Q: The target is a plasmid stabilization system protein from Alteromonadales, possibly just one domain of it.

Target sequence: MTTIEYSIKVTPVFKLCLKKLDAFLIRKFNHNVANEAKRAIKSKVKSQLSGNPYSAPHSDRLLELGLTEYRQLLVDSHNVVLYRVEESTKTVILLLVFDSRQDLKKLLFEVNLLV

Starting binder: NNNRSEQILMALKSFINNPEEIKEAFDEVGKFGVSKEELEKLEEEFLSLIKEGDLPKIVKFLERYTEYF

Predicted complex (target, then binder):
Amino acid sequence: MTTIEYSIKVTPVFKLCLKKLDAFLIRKFNHNVANEAKRAIKSKVKSQLSGNPYSAPHSDRLLELGLTEYRQLLVDSHNVVLYRVEESTKTVILLLVFDSRQDLKKLLFEVNLLV
Amino acid sequence: NNNRSEQILMALKSFINNPEEIKEAFDEVGKFGVSKEELEKLEEEFLSLIKEGDLPKIVKFLERYTEYF
Repeated sequence: MTTIEYSIKVTPVFKLCLKKLDAFLIRKFNHNVANEAKRAIKSKVKSQLSGNPYSAPHSDRLLELGLTEYRQLLVDSHNVVLYRVEESTKTVILLLVFDSRQDLKKLLFEVNLLV
Repeated sequence: NNNRSEQILMALKSFINNPEEIKEAFDEVGKFGVSKEELEKLEEEFLSLIKEGDLPKIVKFLERYTEYF
């Protein structure tokens, strides 16, 4: 069996999500909790997706909208990463990350552009 | 988990509906040597895609610039 390692890359949106997650955790808890969450996300992504990038399930709602390549990795009980595999370059592309405890209700008050 | 995938969709929609967050994301791209003029053109293209409302095209555009993690 040949083991292929995939490169891990991030989008600007993913980087922005990490900044927001960091700020949320610092405010809600402290710097140590925020730093540990960032370490856990990086560690889980590298340990699981570098060698087994198809191991996480598809994102059902995105599948329904025609986004058939996107998968959601549960890092721990709280943190979720949305990603896609670019097989032609052996690259995992991280698109979003968030903590399930972040208040997404503010986002529901904005106009829904994707009906 | 259907709840997780719904949260992901809401997070995507939130970003797309927030001009300040879109601007912040393109400012991040600028740190890799992309000119201000080029960034403005990319942002205009992205906003035009958002106006069309084709989620697959919008999400694909978000992957245009990447860096190693």

A: The structures and binding effects that follow may be plausible, but they are computed, not measured.

Q: What happens if the binder gets N to M at position 18 and F to H at position 32?

A: Computed binding holds steady, so the starting design remains the parent. Both sit at the fringe: loop residue 18 goes from grazing target E110 to grazing N112, and residue 32, in helix 2, loses only a faint touch on target K15.

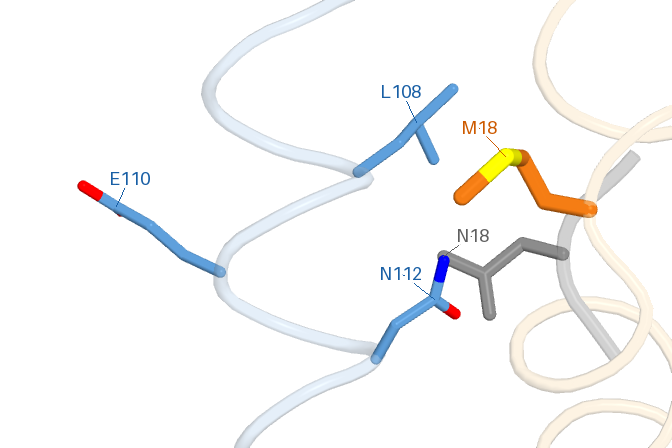
N to M at position 18 near target L108, E110 and N112, with the old side chain gray, the new one orange and target residues blue. Each close-up shows one of several predicted models, with close polar atoms joined by dashes; the text goes by what most predictions agree on, which may be fewer bonds.

Q: What about V to F at position 59 and F to L at position 69?

A: Computed binding goes down, and neither is kept. In helix 4, F59 adds a contact with target L62. At the binder's tip, L69 keeps the backbone hydrogen bond to target I8 but misses F14, K42, V45 and L94. Underfilling that largely nonpolar pocket is a likely cost, though the mutations aren't separated.

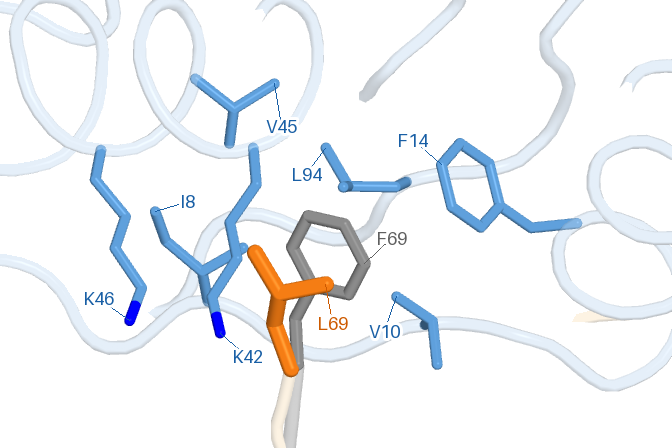
F to L at position 69, with target I8, V10, F14, K42, V45 and L94.

Q: And N to H at position 2 with Y to H at position 65?

A: The pair is dropped, as computed binding goes down. N2, in helix 1, only skims target D60, and Y65, in a loop, skims target V10, T11 and P12. The histidines touch even less, but such faint contacts don't explain the result.

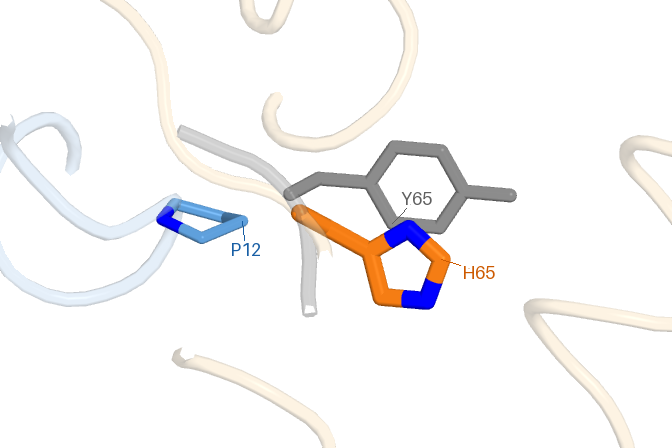
Y to H at position 65, beside target P12.

Q: Next is I to M at position 8, A to Q at position 11 and E to D at position 21.

A: Computed binding goes up, making this the parent. In helix 1, M8 keeps target V80, L82 and F98 and trades L62 and Q72 for L96, while Q11 reaches target F98. In helix 2, D21 preserves the salt bridge to target K20 and adds L16. Flexible methionine may suit that nonpolar strand surface, but no mutation can be credited alone.

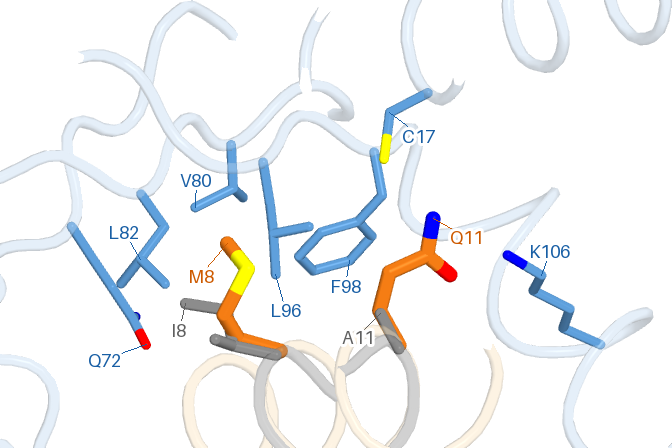
I to M at position 8 and A to Q at position 11, with target V80, L82, L96 and F98.

Q: How about E to S at position 63 and Y to E at position 65?

A: Computed binding goes down sharply, so the parent stays. E63, in helix 4, forms a salt bridge with target R84 and a hydrogen bond with Y70. Serine hydrogen-bonds to both but has no charge, which may be the cost. E65 also puts an acid against nonpolar target P12.

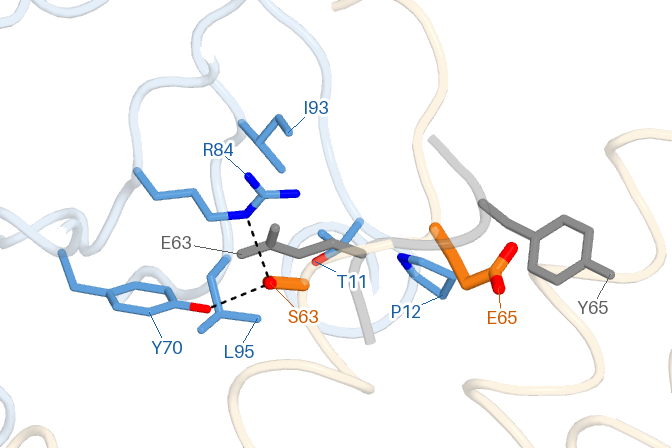
E to S at position 63 and Y to E at position 65, with target P12, Y70 and R84.

Q: Take Q to E at position 7, D to N at position 21 and P to E at position 56.

A: Down goes computed binding, and all are discarded. E7, in helix 1, leaves target F98 and D103 for S100. N21 reduces the salt bridge with target K20 to a hydrogen bond, and E56, in helix 4, sets a charge against target L67. Any of these could contribute.

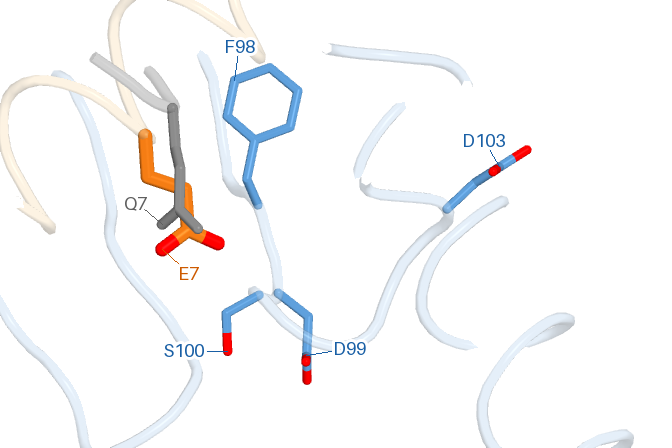
Q to E at position 7, with target F98, S100 and D103.

Q: What of L to I at position 12, E to Y at position 28 and F to V at position 69?

A: Computed binding goes down a long way, leaving the parent in place. I12 rests on target L96, but Y28, in helix 2, gives up the salt bridge to target K15. V69 retains target I8 and V10 while losing F14, K42, V45 and L94, again suggesting that the pocket needs bulk.

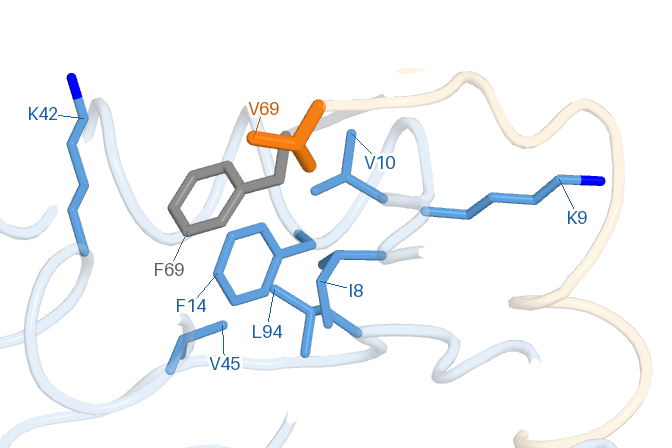
F to V at position 69, with target I8, V10, F14, K42, V45 and L94.

Q: Now F to H at position 15, Y to A at position 65 and Y to N at position 68?

A: Computed binding goes down steeply, and the design is set aside. Its placement on the target is too uncertain to read contacts from. In the parent, F15 in helix 1 lies against target V13 and L16, and Y68 in the binder's strand against target K9. Losing that aromatic packing might be responsible.

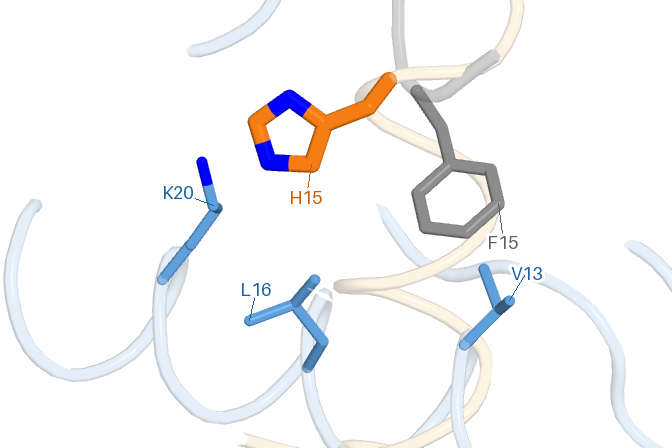
F to H at position 15, laid onto the parent's pose, with target V13, L16 and K20.

Q: And F to M at position 15 with A to I at position 25?

A: This becomes the parent, because computed binding goes up. M15 keeps target V13 and L16 and extends to C17 and K20. In helix 2, A25 hardly meets the target, whereas I25 also settles against V13 and L16. Together they probably cover this nonpolar helix face more fully.

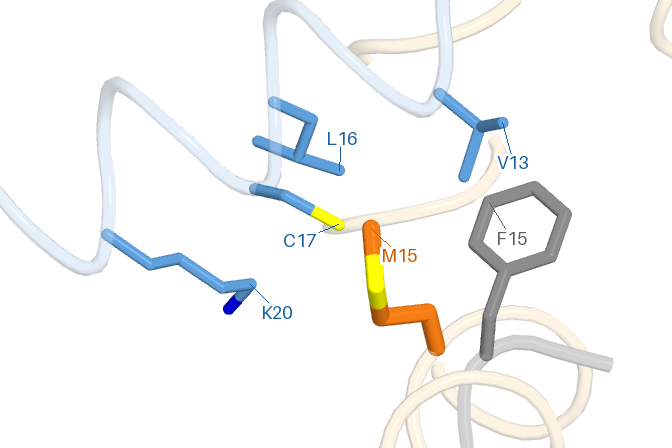
F to M at position 15, with target V13, L16, C17 and K20.

Q: What about N to S at position 1, S to A at position 5 and Q to R at position 7?

A: Computed binding hardly moves, and the parent is retained. Residue 1 stays peripheral, and R7 contacts target F98 as Q7 does. A5, in helix 1, loses hydrogen bonds to target S59 and Q72 but gains L62, perhaps an even trade.

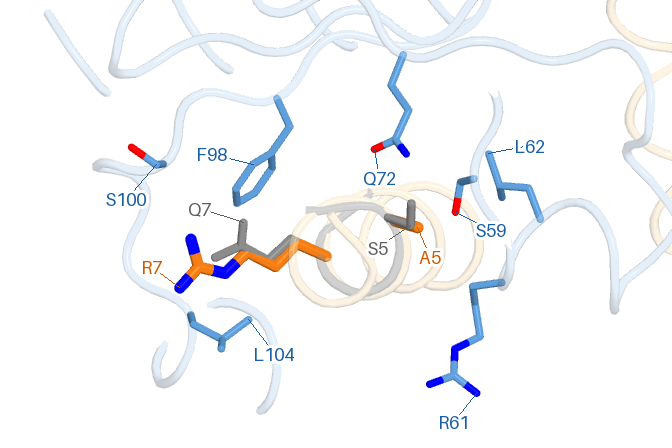
S to A at position 5 and Q to R at position 7, with target S59, L62, Q72 and F98.

Q: Consider M to F at position 8, E to S at position 63 and Y to R at position 65.

A: There is a large drop in computed binding, so none carries forward. F8 keeps its nonpolar neighbours, exchanging target Q72 for V81, and R65 leans on target P12. S63 again forfeits the salt bridge to target R84. That recurring loss is suspect, although position 65 changes both times too.

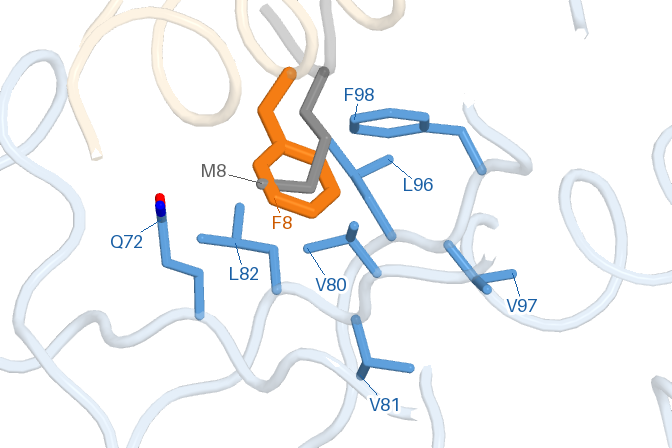
M to F at position 8, with target Q72, V80, V81, L82, L96 and F98.

Q: How do E to S at position 67 and F to W at position 69 fare?

A: Computed binding stays level, and the parent stands. S67 keeps the strand's backbone pairing with target V10, while a hydrogen bond replaces the salt bridge to K15. W69 holds phenylalanine's contacts and adds target I41, so a larger ring appears to fit.

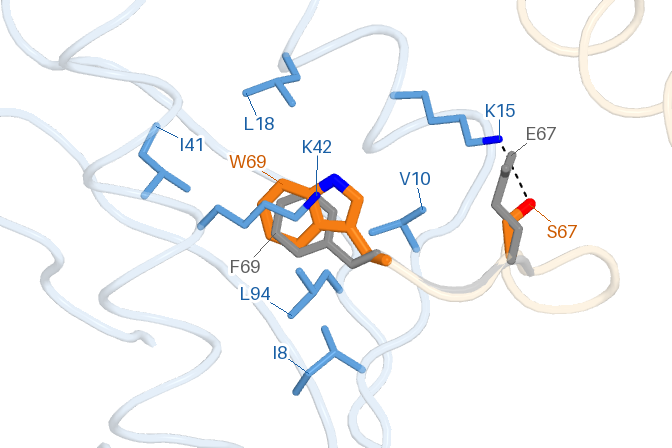
E to S at position 67 and F to W at position 69, with target V10, K15, I41 and L94.

Q: And I to L at position 16 with T to V at position 66?

A: Neither is adopted, with computed binding essentially unchanged. Residue 16, in helix 1, has no lasting target contact either way. In the strand, V66 resembles threonine in shape, keeping target K9 and V10 and adding T11, so the hydroxyl seems dispensable.

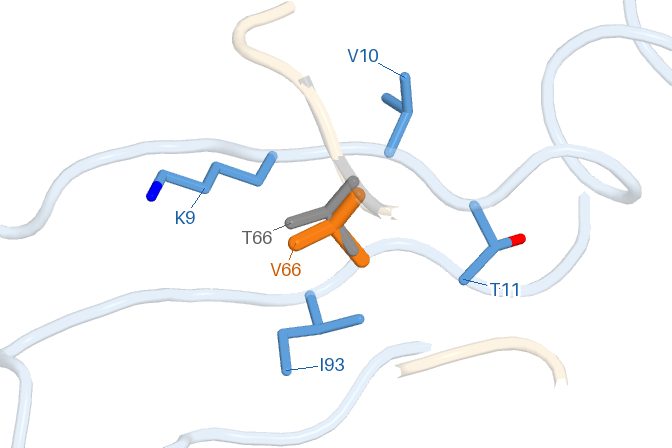
T to V at position 66, with target K9, V10 and T11.

Q: Next, M to V at position 10 and V to I at position 59?

A: Computed binding is about the same, as is the choice of parent. V10, in binder helix 1, adds target L104 and L107 to L108. I59 keeps target Y70 and L95 but loses L67, as does binder L55. These nonpolar gains and losses may cancel.

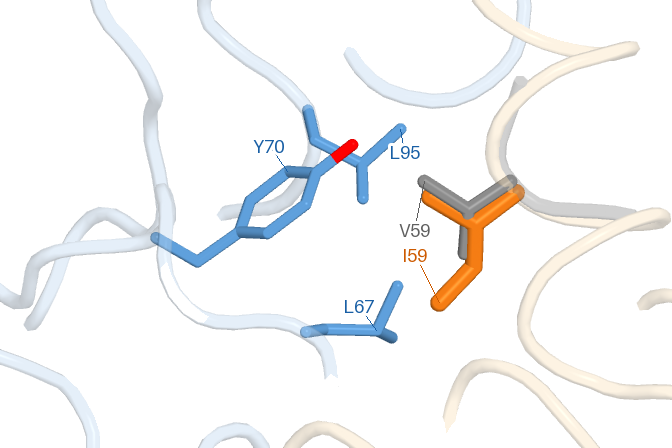
V to I at position 59, with target L67, Y70 and L95.

Q: What if S to A at position 5, T to V at position 66 and F to W at position 69 are combined?

A: Computed binding remains flat, so the parent continues. A5 again swaps side-chain hydrogen bonds for target L62, V66 adds target T11, and W69 reaches target L18 and I41. Evidently, touching more residues need not improve the prediction.

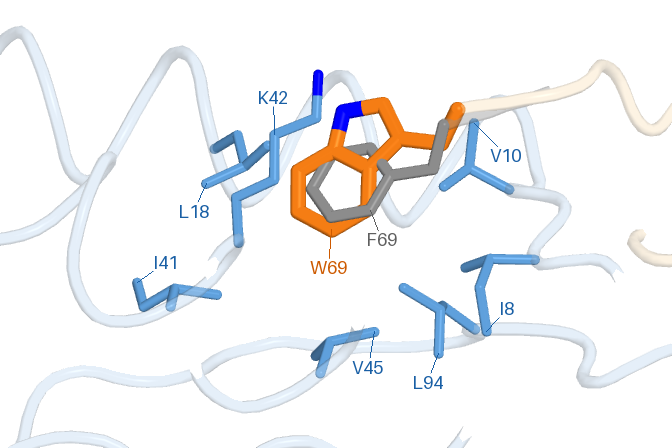
F to W at position 69, with target V10, L18, I41 and L94.

Q: Then V to L at position 29, V to F at position 59 and E to R at position 63?

A: Computed binding goes down heavily, and the design is dropped. L29, in helix 2, loses a light touch on target P12. R63 pairs with target E69 but brings positive charge beside R84, while bulky F59 extends to target L62, L82 and L96. The binder shifts position, plausibly through repulsion, crowding or both.

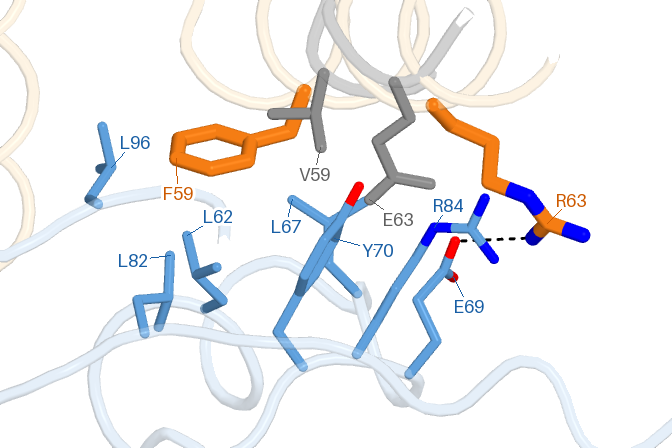
V to F at position 59 and E to R at position 63, with target E69, Y70, L82 and R84.

Q: How about L to V at position 9 and F to Y at position 69?

A: No real change in computed binding, and no change of parent. V9, in helix 1, keeps target L65 but loses L62. Y69 retains all of phenylalanine's pocket contacts, consistent with the ring being what matters.

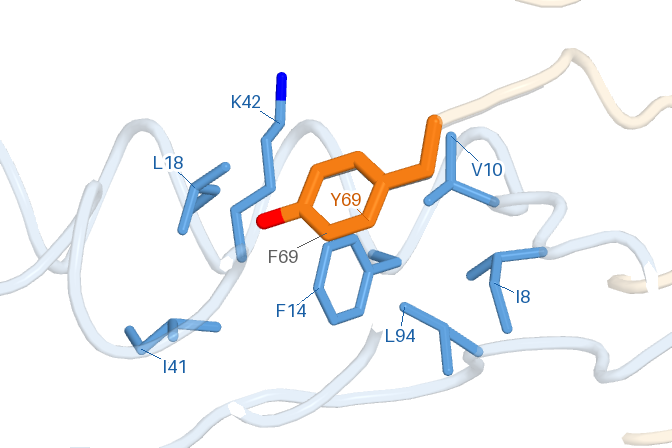
F to Y at position 69, with target I8, V10, F14, K42 and L94.

Q: And E to D at position 6, L to I at position 9 and E to S at position 67?

A: Computed binding matches the parent's closely, so these are left out. In helix 1, D6 maintains the salt bridge to target R61, and I9 still meets target L62 and L65. S67 again hydrogen-bonds to target K15, suggesting that a charge is optional there.

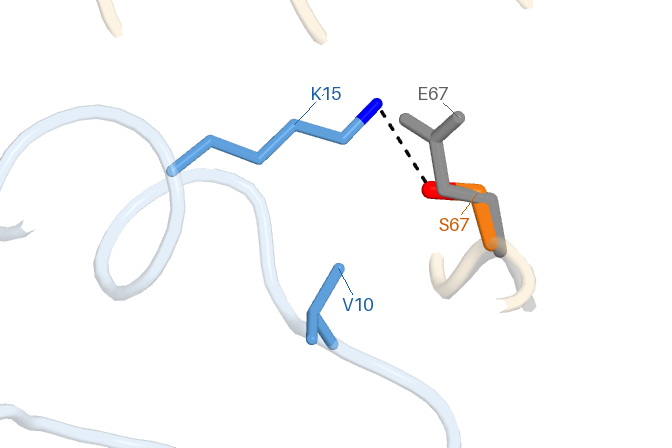
E to S at position 67, with target V10 and K15.

Q: Which design is best overall?

A: The one carrying M8, Q11, M15, D21 and I25. Its computed binding is far above the start's, and its interface is predicted with confidence.

Final sequence: NNNRSEQMLMQLKSMINNPEDIKEIFDEVGKFGVSKEELEKLEEEFLSLIKEGDLPKIVKFLERYTEYF

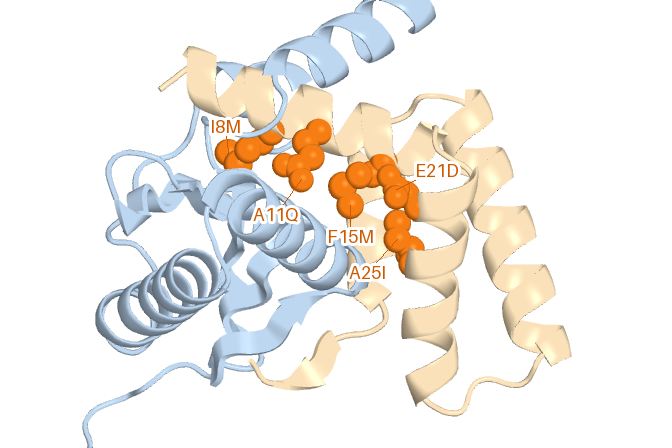
The final complex, with the target pale blue, the binder pale orange and side chains that differ from the start as orange spheres.

Q: What does this target want from a binder?

A: The predictions favor nonpolar packing on several surfaces. Binder M8 covers target V80, L82, L96 and F98, with Q11 alongside, and M15 and I25 cover target V13 and L16. Position 59 suits valine or isoleucine against target Y70 and L95. The binder's end pairs its backbone with target I8 and V10 and needs an aromatic ring at 69, whether F, W or Y.

They also favor acids facing the target's basic residues, especially E63 against R84, and less certainly positions 21 and 28 against K20 and K15. Binder positions 5, 9, 66 and 67 accept modest changes.

The predictions argue against leucine or valine at 69, phenylalanine at 59, histidine at 15, serine or arginine at 63, and replacing Y65. Each appears only alongside other mutations, so its individual cost is inferred.